# Side-chain preferences of a minibinder against a DUF4357 domain protein

The starting design is a 94-residue minibinder that lays its first strand alongside the N-terminal strand of its target, a DUF4357 domain-containing protein from Actinomycetota. All structures and binding effects described here are computed, not measured.

Target sequence: MLNLLTMTVQLIDRESDGIRICRVEGESLVTVVVPRVKLSEAKHLPDLPHRGIYYLLDEDHGVLNRVYTGQTTQGLLRLEAHKAKKEFWNKAVMFLDDDYNIDRDVLDSLEAMAIEYVRNHGDYETDNTVTPTSRINPYKERRVQELHDSILFRMEALGYDLNRTYSGPSVGSATFHTKKLGVKAIGRYDKETGKFIVFAGSQIALDKSIIKNRIAITVRAEQFGETTERTTLINDVVFPSPSAAAVFVLGGSQNGWTEWVDDNGNTLSDIYRTEEN

Starting design: SVTVTITIEDTGDGFNVFIRVSDDNGNVIELFVSSDDSDDDDVRDRRVVIGNELFIRVRAGEDGLVIRMVIELDRDSLRLRQVNVYNLRDIRHH

Binder residues Val2, Val4, Ile6, Ile8 and Asp10 form backbone hydrogen bonds with target Leu11, Val9, Met7, Leu5 and Asn3, respectively. At one end of this ladder, target Arg14 forms a salt bridge with binder Asp23 and rests against binder Val2 and Leu73. Binder Ile8 and Arg59 reach a target helix at Phe153 and Glu156.

Mutations always refer to the binder. Each variant is built on, and compared with, the running best, which is initially the starting design.

## The paired strands and their surroundings

Gly61Asp/Arg75Trp changes two loop residues: Gly61 has no persistent target contact, and Arg75 grazes target Arg14. Weaker binding is computed, and the starting design is kept. The variant cannot be placed on the target with confidence, so no contacts are available to explain the loss.

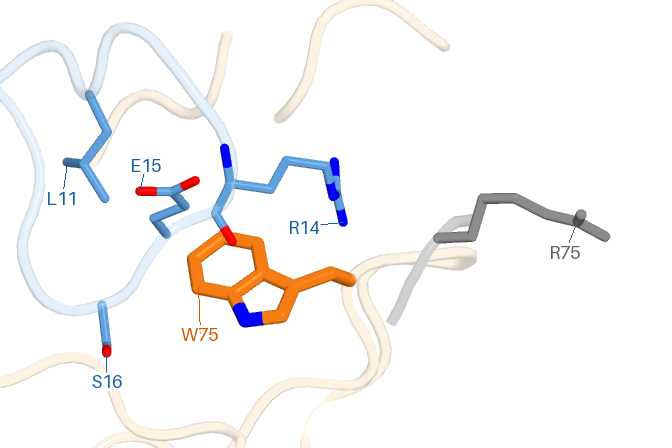
Arg75Trp is laid onto the earlier pose near target Leu11, Arg14, Glu15 and Ser16, with the old side chain gray, the new one orange and target residues blue. Here and below, any dashes link polar atoms that lie close in one sampled model; the text counts only contacts that most of the models share.

Val4Trp/Asp45Ile/Phe55Tyr replaces a valine paired with target Val9, an aspartate that brushes target Pro240, and a phenylalanine with no steady partner. The predicted effect on binding is strongly favorable, and this variant becomes the running best. The binder adopts a different pose, in which Trp4 keeps its backbone bond and lies against target Leu11, Ile45 meets target Phe153, and Tyr55 remains unengaged. Better burial of hydrophobic surface plausibly contributes, although no single mutation can be credited.

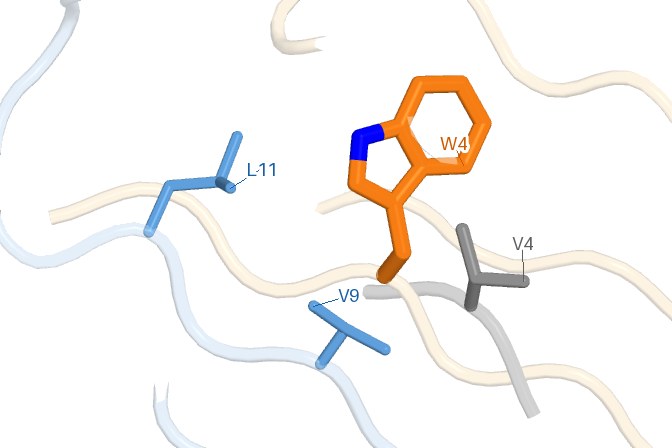
Val4Trp is shown with target Val9 and Leu11.

Glu9Lys/Leu78Phe alters a glutamate resting on target Leu4 and a leucine at the fringe of target Arg14. The variant is classed as strongly affinity-reducing in the prediction and is dropped. Both new side chains make much the same contacts as the old, but the pose shifts and binder Trp4 loses its packing against target Leu11. Either the charge reversal or the added bulk could be responsible.

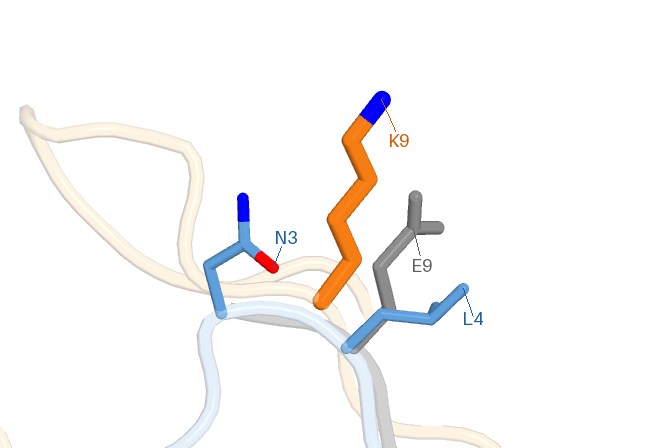
Glu9Lys is shown with target Asn3 and Leu4, with the old binder laid onto the new pose.

Val2Ile adds one carbon to a residue that pairs with the backbone of target Leu11 and contacts both Leu11 and Arg14. Carrying it, the modelled complex appears far less stable than the running best, so valine stays. Ile2 retains those contacts, but the binder shifts: its Val49 gains contact with target Ser16, while its Asp23 loses packing against target Arg14. This corner may have little room for a larger side chain.

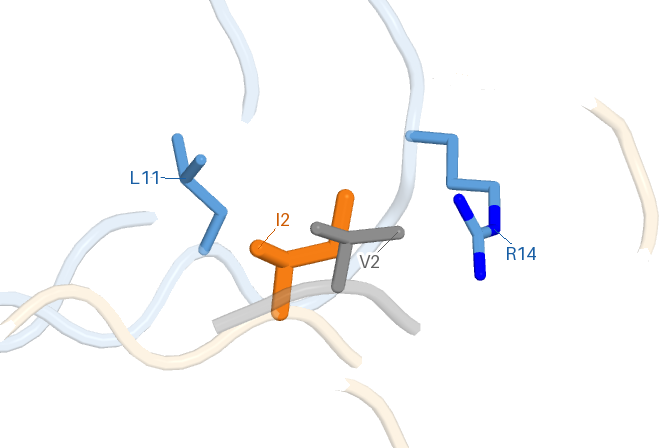
Val2Ile is shown with target Leu11 and Arg14.

Trp4Val/Asp74Gly removes the indole lying on target Leu11 and the side chain of a loop residue whose backbone bonds to target Arg14. Much tighter binding is computed, making this the running best, with Ile45, Tyr55 and Gly74 carried forward and valine restored at position 4. Both mutated positions keep their backbone bonds. In the shifted pose, binder Arg46 hydrogen-bonds to the backbone of target Gly159, and binder Arg47 reaches target Val9. The gain may reflect better seating of the binder's fourth strand, but the two mutations are not tested separately.

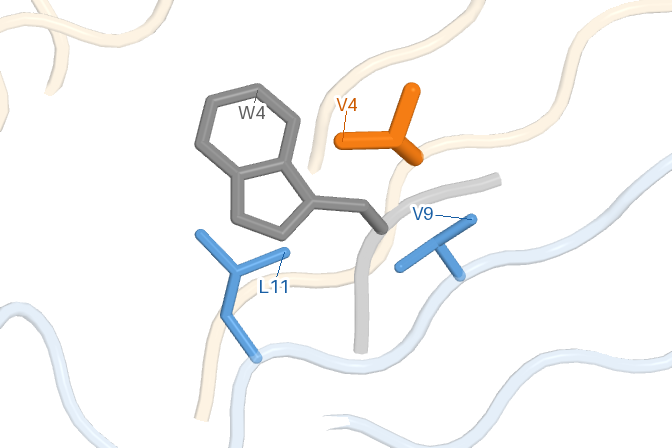
Trp4Val is shown with target Val9 and Leu11.

## The target helix and the adjoining strand face

In Arg44Ala/Arg68Glu/Leu78Met, the outgoing Arg44 forms a salt bridge with target Glu156, Arg68 has no stable contact in the current pose, and Leu78 skims target Arg14. The computed call on binding is unfavorable, and the running best stands. The pose shifts, with Ala44 scarcely reaching Glu156 and neither Glu68 nor Met78 adding a contact. Loss of the salt bridge is one possible cause, confounded by the other changes.

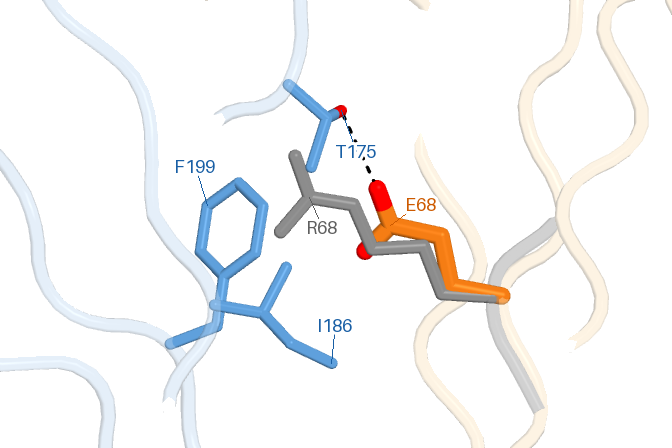
Arg68Glu is shown with target Thr175, Ile186 and Phe199, with the old binder laid onto the new pose.

Ile6Phe enlarges a residue whose backbone pairs with target Met7. Its predicted classification is affinity-neutral, and it is not retained. The ring packs against Met7, and binder Arg47 and Arg57 gain hydrogen bonds to the target backbone at Leu158 and Gln223. Binder Thr7, however, loses its bond to target Thr6, so gains and losses may cancel.

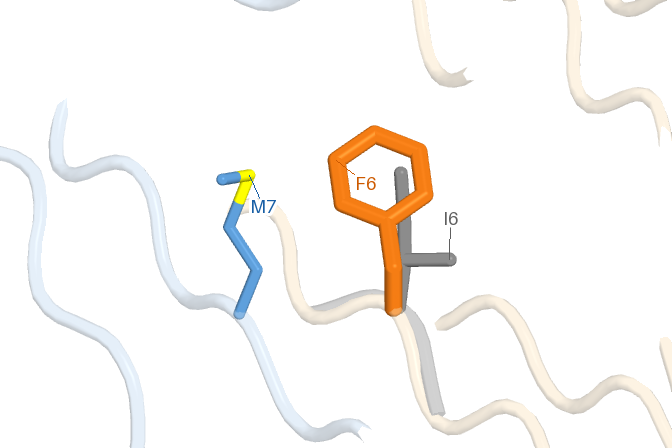
Ile6Phe is shown with target Met7, with the old binder laid onto the new pose.

Arg47Val replaces an arginine that lies on target Val9, makes a backbone bond with target Ala157 and sits close to the like charge of target Arg20. With this mutation, the modelled complex appears more stable, and it becomes the running best. Val47 keeps both the packing and the backbone bond, suggesting that a branched hydrophobic residue supplies the useful contact without the charge repulsion. Farther away, binder Arg57, Arg81 and Ile91 gain contacts with target Gln223, Glu229 and Glu222, respectively. The improvement comes despite lost hydrogen bonds from binder Thr5, Ile45 and Arg46 to target Thr8, Ala157 and Gly159.

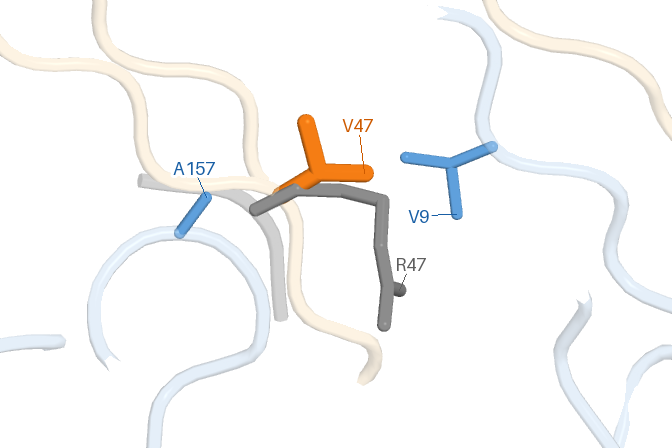
Arg47Val is shown with target Val9 and Ala157, with the old binder laid onto the new pose.

## The target's Arg14 loop and Ile234 patch

Gly74Asp/Arg75Asp places two acidic residues near target Arg14, which bonds to the Gly74 backbone and is only brushed by Arg75. Computed binding is essentially unaltered, and neither mutation is kept. Asp74 preserves the backbone bond, Asp75 stays marginal, and binder Leu54 gains contact with target Leu11. Neither carboxylate forms a salt bridge with Arg14, which may explain why the complementary charge brings no benefit.

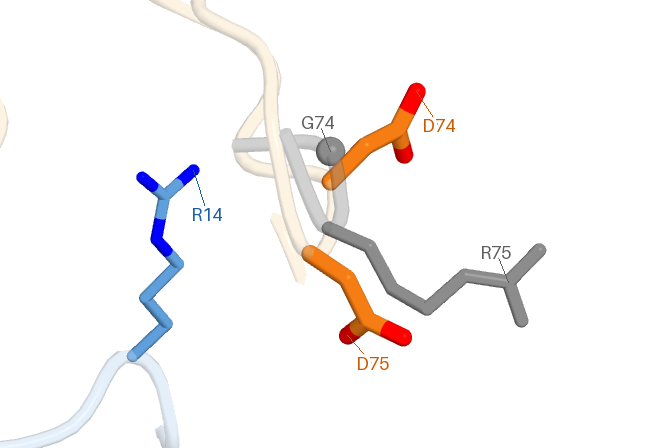
Gly74Asp and Arg75Asp are shown with target Arg14.

Val47Ile/Tyr55His/Gly74Asp changes the valine at target Val9 and Ala157, the tyrosine that now rests on target Thr232 and Ile234, and the glycine bonded to target Arg14. The predicted effect on binding is neutral, leaving the running best in place. Ile47 and Asp74 reproduce the earlier contacts, whereas His55 keeps only Ile234. Binder Thr5 and Leu54 gain contacts with target Thr8 and Leu11, perhaps offsetting the smaller ring. Position 47 seems to accept either branched hydrophobic residue.

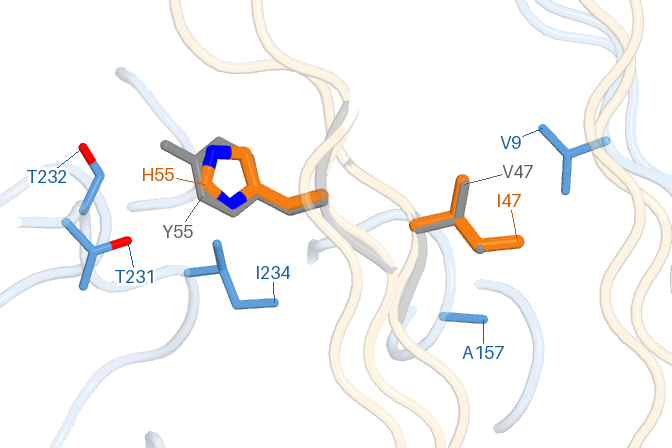
Val47Ile and Tyr55His are shown with target Val9, Ala157, Thr231, Thr232 and Ile234.

Arg44His/Tyr55Phe/Gly74Gln involves the salt bridge to target Glu156, the ring on target Thr232 and Ile234, and the backbone link to target Arg14. The variant is predicted to be affinity-neutral and is set aside. His44 lies against Glu156 and hydrogen-bonds to it, Phe55 and Gln74 keep their predecessors' contacts, and binder Leu54 meets target Leu11. A polar contact can apparently stand in for the salt bridge, and the tyrosine hydroxyl seems dispensable here.

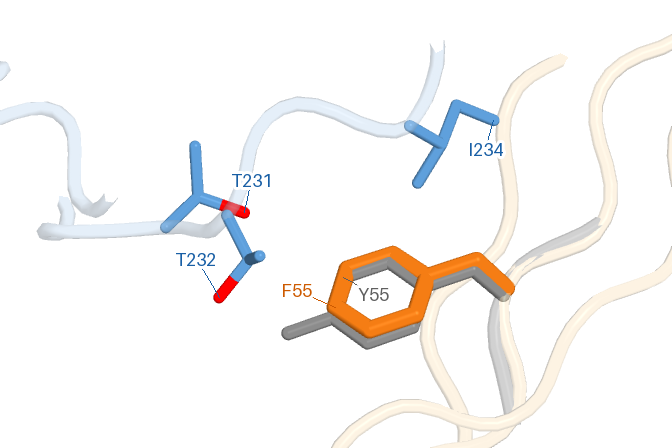
Tyr55Phe is shown with target Thr231, Thr232 and Ile234.

Val4Tyr/Val49Gln replaces one valine paired with target Val9 and another nestled against target Leu11 and Ser16. The modelled complex appears about as stable as the running best, so both valines stay. Tyr4 covers Val9 and Leu11, while Gln49 keeps Ser16 and hydrogen-bonds to target Arg20 and the Arg14 backbone. Among the changes elsewhere, binder Thr7 and Val47 lose their packing against target Leu4 and Val9. The new contacts may therefore displace about as much as they add.

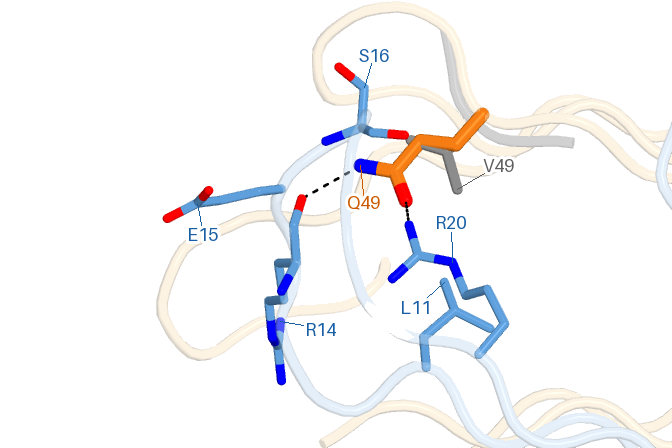
Val49Gln is shown with target Leu11, Arg14, Glu15, Ser16 and Arg20.

In Thr5Met/Arg46His/Gly74Gln, the original Thr5 lightly touches target Thr6, Met7 and Thr8, and Gly74 bonds to target Arg14. Arg46 forms a salt bridge with target Asp161, bonds to the backbone of target Ile234 and lies along Ile234 and Asn235. Binding is computed to be about the same, and the variant is not carried forward. His46 gives up those polar bonds but contacts target Glu156 and Ile234, Met5 settles on Thr6, and Gln74 keeps the backbone bond. New packing, including binder Leu54 on target Leu11, may compensate for the lost salt bridge.

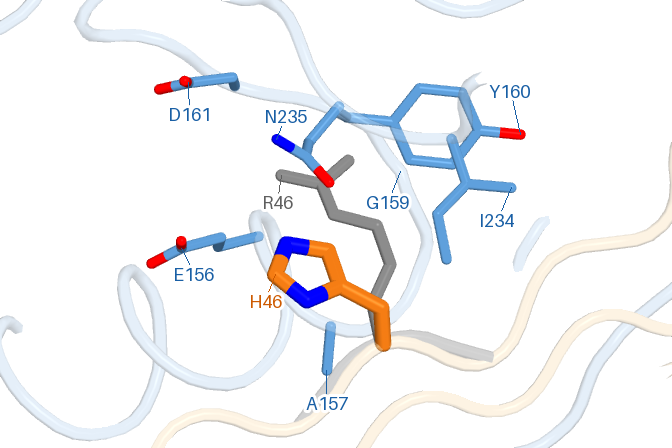
Arg46His is shown with target residues including Glu156, Asp161, Ile234 and Asn235.

Asp23Thr/Val48Ile changes the salt-bridge partner of target Arg14 and a valine against target Ile234. The computed call on binding is neutral, and the running best is unchanged. Thr23 hardly reaches Arg14, and Ile48 contacts target Gly159 in place of Ile234. Either this salt bridge contributes little or the isoleucine makes up for it.

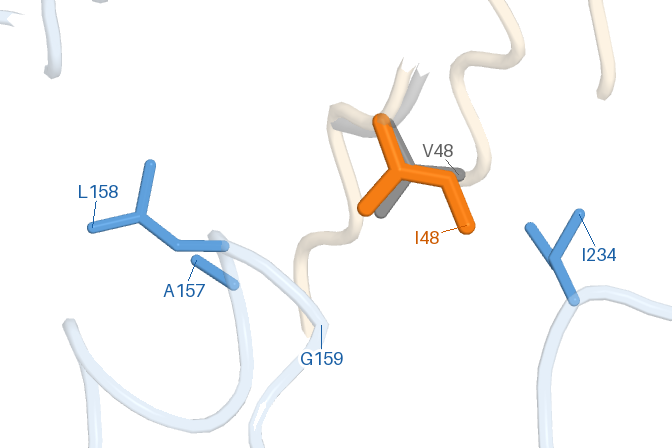
Val48Ile is shown with target Ala157, Leu158, Gly159 and Ile234.

## The target's C-terminal region and the flanks of the interface

Arg75Lys/Arg81Ala replaces one arginine at the edge of target Arg14 and another in a salt bridge with target Glu229. The prediction classes the pair as affinity-neutral, and both arginines remain. Lys75 and Ala81 only graze those partners, while binder Leu54 gains contact with target Leu11. The Glu229 bridge may be worth little, as is common for charge pairs that must compete with water.

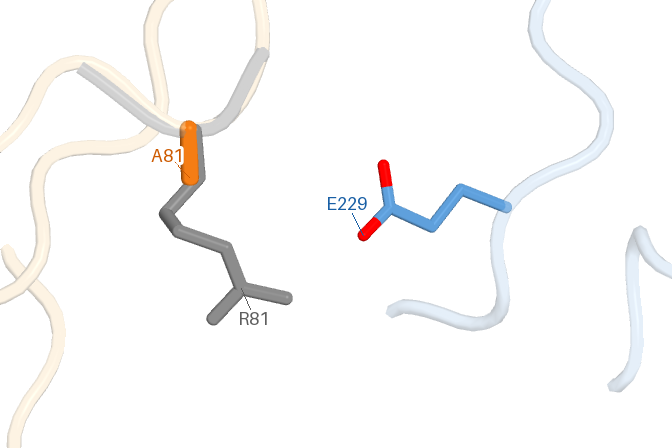
Arg81Ala is shown with target Glu229.

Val4Leu/Tyr55Phe/Leu73Gln alters the valine paired with target Val9, the tyrosine on target Thr232 and Ile234, and a leucine against target Arg14. The modelled complex appears less stable than the running best, and the variant is dropped. Leu4 keeps its backbone bond, but the pose shifts, Phe55 disengages and Gln73 scarcely meets Arg14. Binder Val2 and Asp23 also lose their hold on Arg14, and binder Arg46 loses its bridge to target Asp161, despite added contacts from binder Arg44 and Ile45 to the target helix. Since Phe55 is tolerated in an earlier variant, lost nonpolar support around Arg14 is a plausible cause, though Leu4 may contribute.

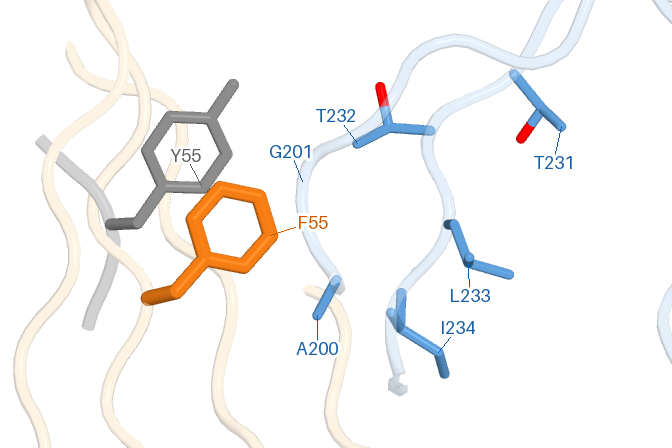
Tyr55Phe is shown with target residues including Thr231, Thr232, Leu233 and Ile234.

In Ile45Thr/Leu73Met/Tyr86Glu, the outgoing Ile45 sits among target Met7, Phe153 and Ala157, and Leu73 flanks target Arg14. Tyr86 lies along the target segment from Glu222 to Gly225 and hydrogen-bonds to its backbone. Essentially unaltered binding is computed, and the running best stands. In a shifted pose, Thr45 retains Met7 and Phe153, Met73 touches both Arg14 and target Leu11, and Glu86 has no lasting partner. Binder Arg46 leaves target Ile234 and Asn235, while binder Ile50, Glu53 and Leu54 engage target Ile197, Lys195 and Leu11. This redistribution may balance the losses.

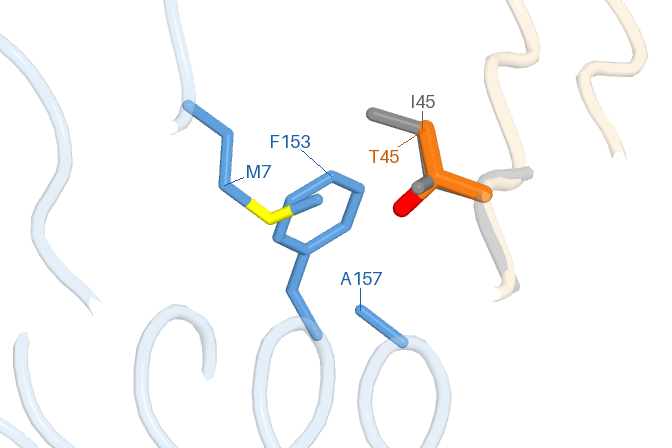
Ile45Thr is shown with target Met7, Phe153 and Ala157, with the old binder laid onto the new pose.

## The interface as a whole

The best design overall is the Arg47Val variant, which differs from the start by Asp45Ile/Arg47Val/Phe55Tyr/Asp74Gly. It ranks far above the starting design in predicted binding, and its interface is modelled with confidence.

Final design: SVTVTITIEDTGDGFNVFIRVSDDNGNVIELFVSSDDSDDDDVRIRVVVIGNELYIRVRAGEDGLVIRMVIELGRDSLRLRQVNVYNLRDIRHH

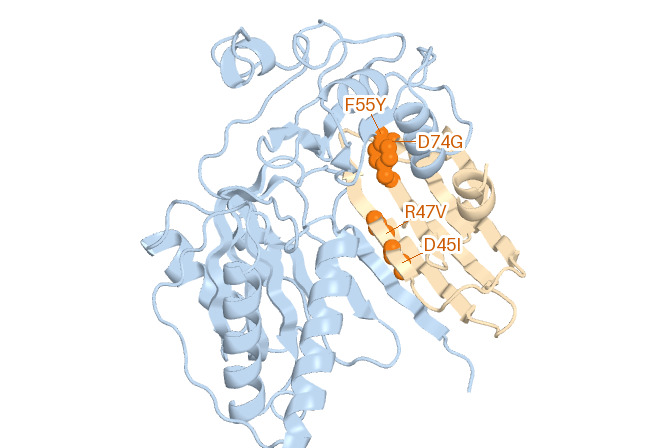
The whole final complex is shown with the target pale blue, the binder pale orange and the side chains that differ from the start as orange spheres.

The predictions favor a binder whose first strand pairs with the target from Asn3 to Leu11 while its fourth strand covers the adjoining hydrophobic surface. There, binder Ile45 fits against target Met7, Phe153 and Ala157, with threonine tolerated in one combination. The clearest single gain is at binder position 47, where valine outranks arginine beside target Val9 and Arg20, and isoleucine also appears acceptable.

Around target Arg14, the predictions favor valine at binder position 2 and, less certainly, a nonpolar leucine or methionine at 73. Binder positions 4 and 74 bond through their backbones: valine suffices at 4, and glycine, aspartate and glutamine all fit at 74. A ring at binder position 55 suits target Ile234, and arginine or histidine at 44 suits target Glu156. The salt bridges from binder positions 23, 46 and 81 each appear replaceable in the combinations examined.

The changes to avoid, by predicted binding, are isoleucine at binder position 2 and arginine at 47. Gly61Asp/Arg75Trp, Glu9Lys/Leu78Phe, Arg44Ala/Arg68Glu/Leu78Met and Val4Leu/Tyr55Phe/Leu73Gln are disfavored as sets, with no single mutation isolated as the cause.